# Nanobody swaps against UPF0145 protein EPD65_08390

The nanobody covered a patch of UPF0145 protein EPD65_08390, from Nocardioides, where a helix and the loop after it lay beside beta strands. This surface offered hydrophobic side chains, glutamates and exposed backbone. All structures and binding changes described here came from computation, with none measured in an experiment.

Target sequence: MIIVTTNDVPGARIEHTFGEVFGLTVRSRNIGSNIGAGFKSLAGGELKGITSLLHDCRKEALARLATEAEAIGGNAVVAFRFETTEYAGSGVEVCAYGTAVRIAEGA

Starting nanobody, numbered sequentially along its chain: EVQLQASGGGLVQAGGSLRLSCAASRSIAGSRIHGWYRQAPGKQRELVASIRRSGATLYPDSVKGRFAISRDNAENTVYLQMNSLKPEDTAVYYCNTLDEDYNLFWGQGTQVTVSS

At the start, binder Ile33, Leu98 and Leu104 lay against the target helix around Ala71, while binder Leu47 and Leu58 touched target Phe18. Binder Arg32 and Arg52 formed salt bridges with target Glu68 and Glu20, respectively. Each mutant was made from, and compared with, the best design so far, called the parent.

1. I33V, Y59R and Y102F together gave a predicted gain, and this mutant became the parent. In CDR1, Val33 kept target Ala71 and Ile72 but lost Glu68, while Arg59 in CDR2 made no lasting contact. In CDR3, Phe102 traded tyrosine's hydrogen bonds to the target backbone for packing against target Phe22. Binder Ser50 and Arg52 gained hydrogen bonds to the backbone of target Ile72 and Phe18, respectively, and binder Tyr37 lost its contacts. No single swap could be credited.

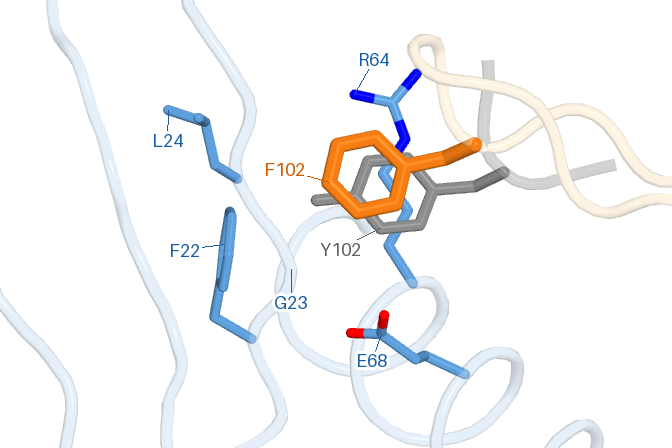
Y102F beside target Phe22, Gly23, Leu24 and Arg64, with the old side chain gray, the new one orange and target residues blue. These views use one predicted model apiece and draw its polar contacts as dashes; the text counts only contacts that most of the models share.

2. With L58F, predicted affinity increased greatly, and the swap was carried forward. At this CDR2 position, leucine had reached only target Phe18, whereas phenylalanine also covered target His16, Gly73 and Arg102. The broad, flat ring probably suited a patch spanning strand and loop.

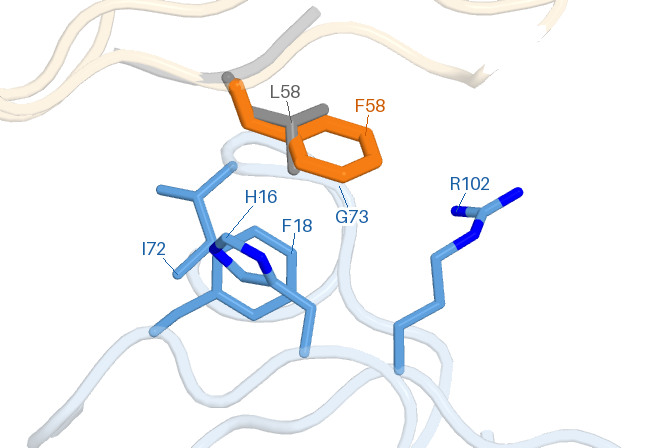
L58F beside target His16, Phe18, Gly73 and Arg102.

3. The mutant carrying V33I, F58V and F102H ranked far lower than the parent. Binder Val58 touched only target Phe18, and Ile33 exchanged target Ala71 for Glu68. Binder His102 kept most of the old ring's packing and hydrogen-bonded to the backbone of target Leu24, but binder Ser50 lost its hydrogen bond. Reduced coverage at position 58 was a plausible cause, though not isolated.

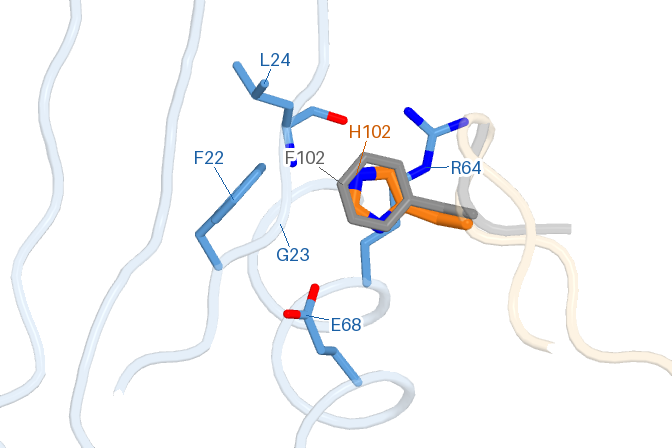
F102H beside target Phe22, Gly23, Leu24 and Arg64.

4. Combining R32M, F58V and F102S brought a large predicted loss. Met32 in CDR1 could not keep the salt bridge to target Glu68, binder Val58 retained only target Phe18, and binder Ser102 only target Arg64. Binder Ser50 also left target Ile72. Charge pairing and packing went together, so their costs could not be separated.

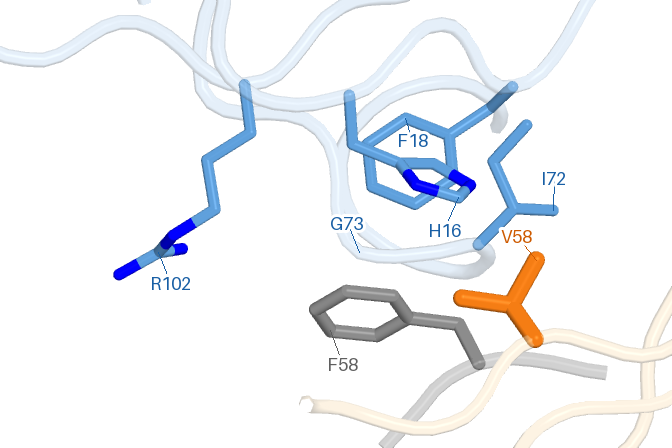
F58V with target His16, Phe18, Ile72 and Gly73.

5. R52M was predicted to bind worse. In the parent, this CDR2 arginine hydrogen-bonded to the backbone of target Phe18 and Glu20, paired with Glu68 and rested against Ile72. Methionine kept only the Ile72 packing, suggesting that arginine's polar tip mattered.

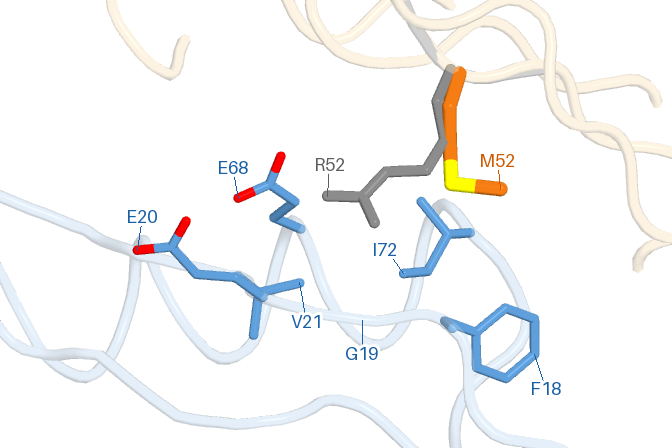
R52M among target Phe18, Glu20, Glu68 and Ile72.

6. Predicted affinity was far lower with R32D, R52L and F102Y. The mutant could not be placed reliably on the target, so its contacts were unknown. Replacing the binder arginines that had paired with target Glu68, one with a negative residue, may have spoiled the charge match.

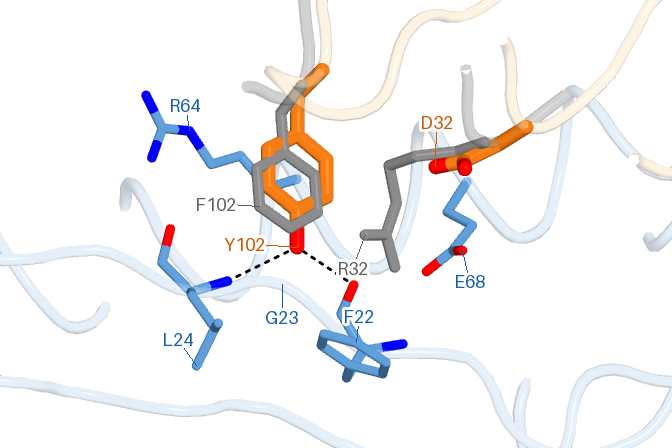
F102Y and R32D with target Phe22, Arg64 and Glu68.

7. T57I, F58V and D101G decreased predicted affinity sharply. Binder position 57 had no stable contact before or after, and position 101 only grazed target Arg64. Binder Val58 lost target His16, Gly73 and Arg102, and binder Ser50 lost target Ile72. The contacts pointed to F58V, although the other swaps might have altered loop shape.

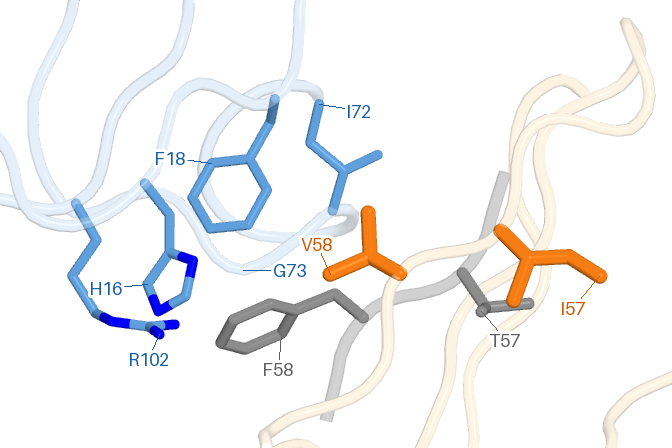
F58V and T57I with target His16, Phe18, Gly73 and Arg102.

8. With V33L, F58Y and L98I, the nanobody was predicted to bind far worse. Binder Leu33 added target Glu68, Tyr58 lost only target Arg102, and Ile98 in CDR3 kept target Thr67 and Glu68. Such modest contact changes did not explain the size of the loss.

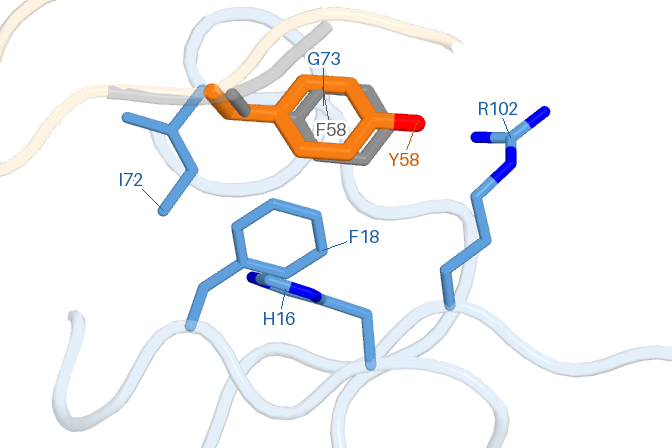
F58Y beside target His16, Phe18, Gly73 and Arg102.

9. R52T ranked lower than the parent. Threonine merely brushed target Ile72 and made neither the backbone hydrogen bonds nor the salt bridge. Though polar, it was probably too short to span the target's strand and helix.

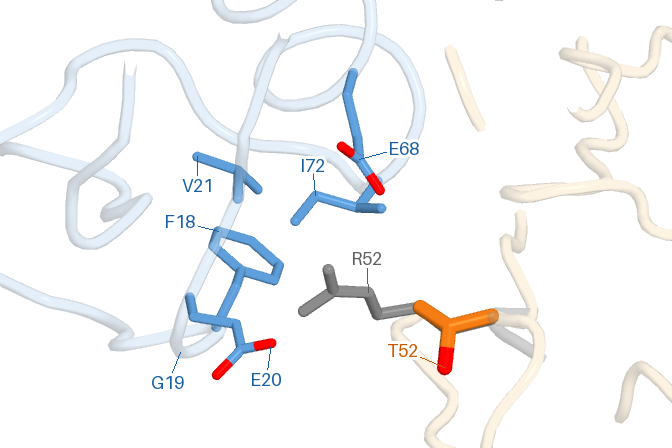
R52T among target Phe18, Glu20, Glu68 and Ile72.

10. S50L, R52K and F58Q produced a large predicted loss. No dependable binding arrangement emerged, leaving the new contacts unknown. The swaps all altered CDR2 residues that had held the target around Phe18 and Ile72, and none could be blamed alone.

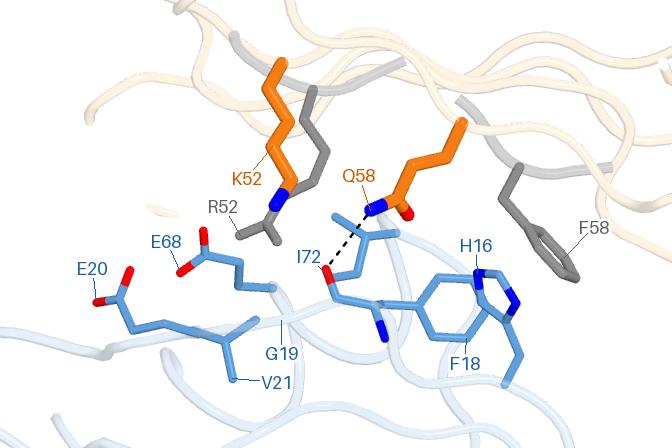
F58Q and R52K with target His16, Phe18, Glu20 and Glu68.

11. F102Y left predicted affinity about the same, and the parent was kept. Tyrosine regained hydrogen bonds to the backbone of target Phe22 and Leu24 in place of packing on them, while still touching Gly23 and Arg64. The exchange seemed even, suggesting that Y102F alone had not driven the first mutant's gain.

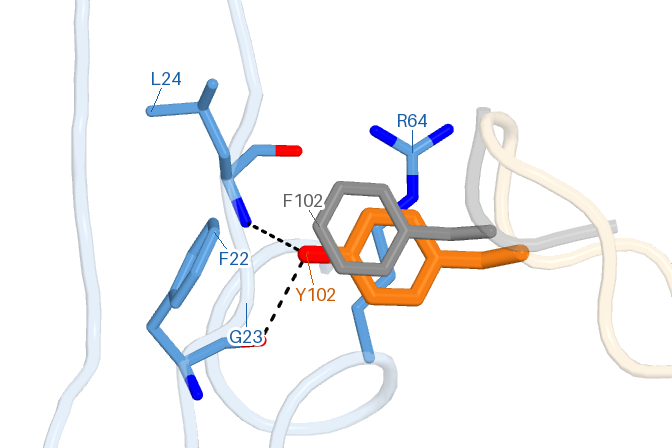
F102Y beside target Phe22, Gly23, Leu24 and Arg64.

12. The combination of R32W, S50M and F58Y ranked far lower. Its placement was too uncertain to assign contacts. Tryptophan removed a charge facing target Glu68, and methionine added bulk where serine had met target Ile72; either could have contributed.

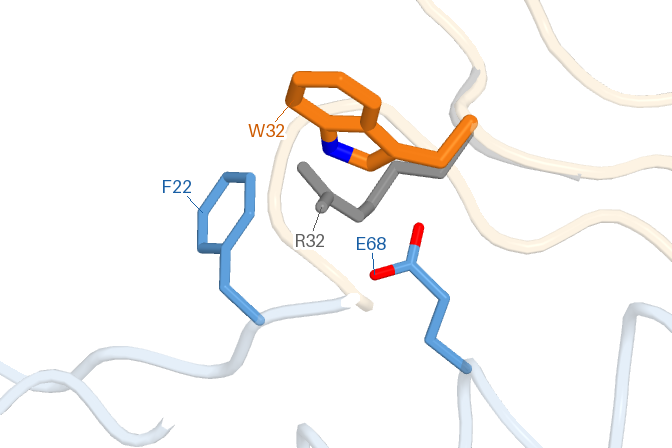
R32W, overlaid on the parent's pose, beside target Phe22 and Glu68.

13. R32K ranked about level with the parent and was not adopted. Lysine kept the salt bridge to target Glu68 and packed against that residue instead of target Phe22. A positive charge on a long side chain appeared sufficient here.

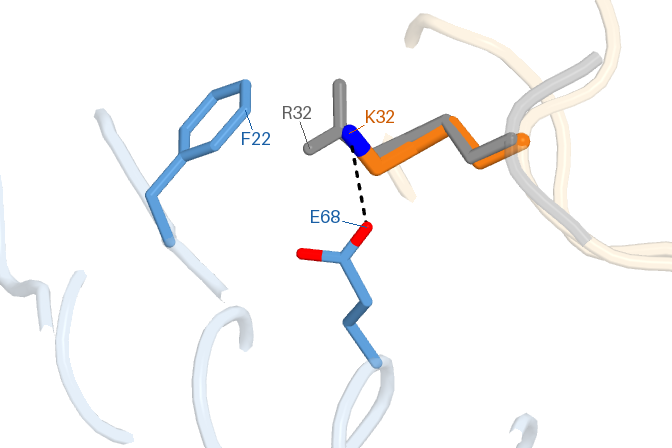
R32K beside target Phe22 and Glu68.

14. With F102M, predicted affinity was essentially unchanged, so the parent stayed. Methionine covered target Phe22, Gly23, Leu24 and Arg64 as phenylalanine had, implying that a ring was optional. Binder Arg52 lost its salt bridge to target Glu68, and binder Leu98 lost target Thr67, without evident net cost.

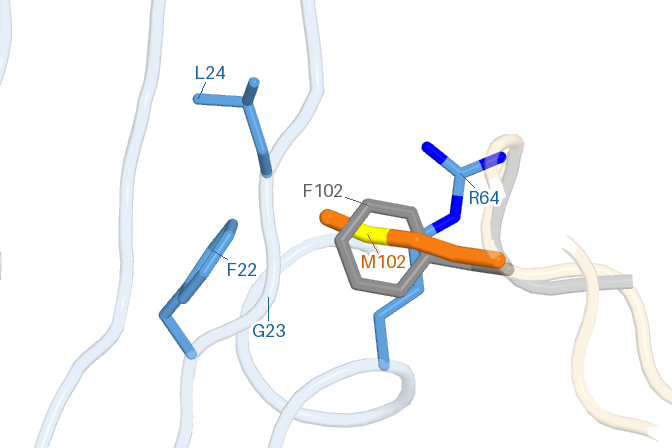
F102M beside target Phe22, Gly23, Leu24 and Arg64.

15. For R52N, predicted affinity decreased. Asparagine rested against target Ile72 but made none of arginine's polar contacts. Its short, neutral amide probably could not reach the target strand's backbone.

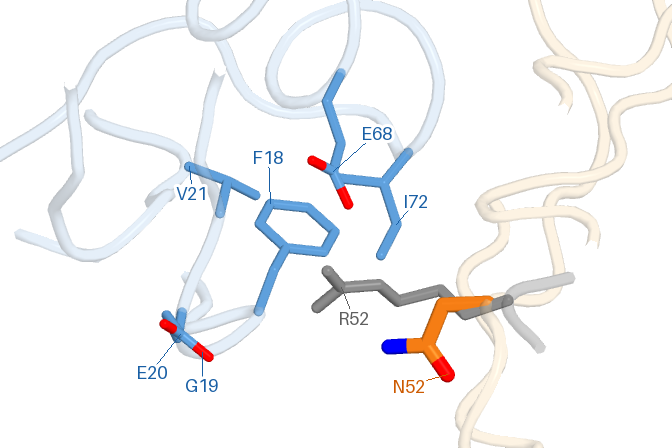
R52N among target Phe18, Glu20, Glu68 and Ile72.

16. R52K gave a predicted loss. Lysine preserved the hydrogen bond to target Phe18 and the packing on Ile72, but lost the Glu20 backbone bond and the Glu68 salt bridge. Charge alone seemed insufficient, perhaps because arginine's forked tip can engage several partners across a wider span.

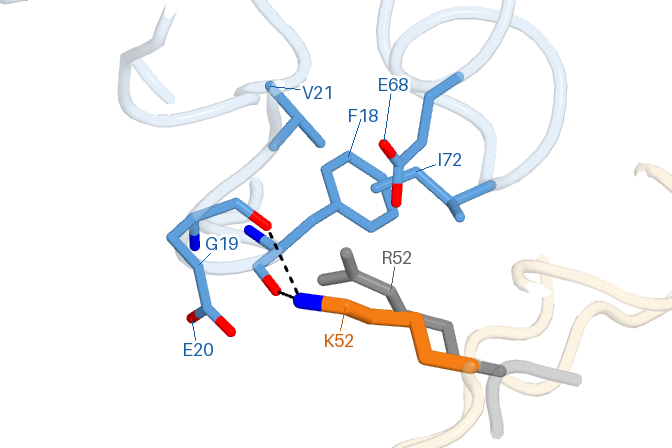
R52K among target Phe18, Glu20, Glu68 and Ile72.

17. The mutant with A56S, F58L and F102Y was predicted to bind far worse. Binder Ser56 made no persistent contact, Tyr102 bonded to the target backbone, and Leu58 reached only target Phe18. Binder Ser50 and Arg52 lost their hydrogen bonds to target Ile72 and Phe18, respectively, although new polar contacts appeared at target Glu20 and Ala71. F58L was the likeliest cause, since it reversed the second mutant's swap and F102Y alone had been neutral.

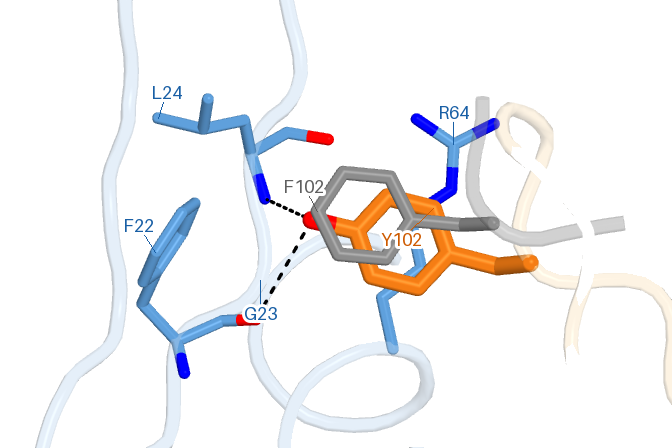
F102Y with target Phe22, Gly23, Leu24 and Arg64.

18. F58Y was predicted to bind about as well as the parent, which was retained. The ring still covered target His16, Phe18 and Gly73, so the lost contact with target Arg102 appeared dispensable. The eighth mutant's loss therefore probably involved V33L, L98I or the combination of swaps.

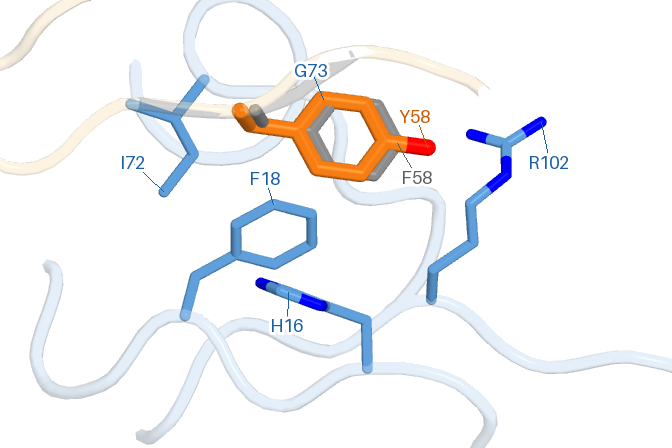
F58Y with target His16, Phe18, Gly73 and Arg102.

The best design overall was the second mutant, carrying I33V, L58F, Y59R and Y102F. Its predicted affinity was far higher than the starting nanobody's, and its interface was modelled with confidence.

Final sequence: EVQLQASGGGLVQAGGSLRLSCAASRSIAGSRVHGWYRQAPGKQRELVASIRRSGATFRPDSVKGRFAISRDNAENTVYLQMNSLKPEDTAVYYCNTLDEDFNLFWGQGTQVTVSS

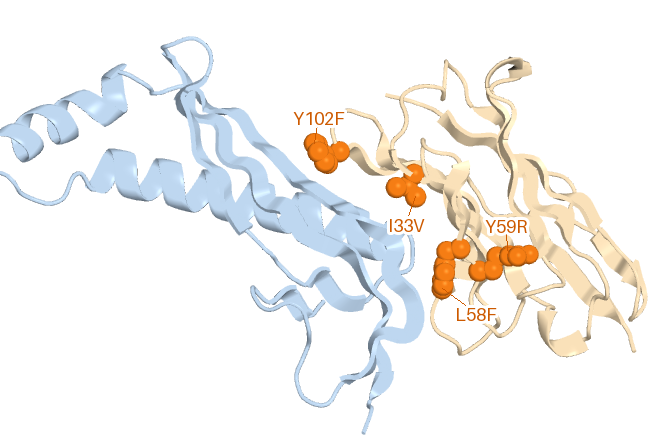
The whole final complex, with the target pale blue, the binder pale orange and side chains changed from the start as orange spheres.

Against this target, the predictions most clearly favored an aromatic ring, phenylalanine or tyrosine, at binder position 58, covering target His16, Phe18 and Gly73. They also favored arginine at binder position 52, linking the backbone of target Phe18 and Glu20 to the helix. Binder Ser50, Val33 and Leu98 completed the contact with that helix, though none was changed alone. There was more latitude at binder position 32, where arginine or lysine paired with target Glu68, and at binder position 102, where phenylalanine, tyrosine and methionine served about equally.

The predictions argued against replacing binder Arg52, even with lysine, and against smaller aliphatic residues at position 58. Mutants with bulk at position 50, no positive charge at 32, or serine or histidine at 102 also ranked far lower, but each carried other swaps, so those cautions were less certain.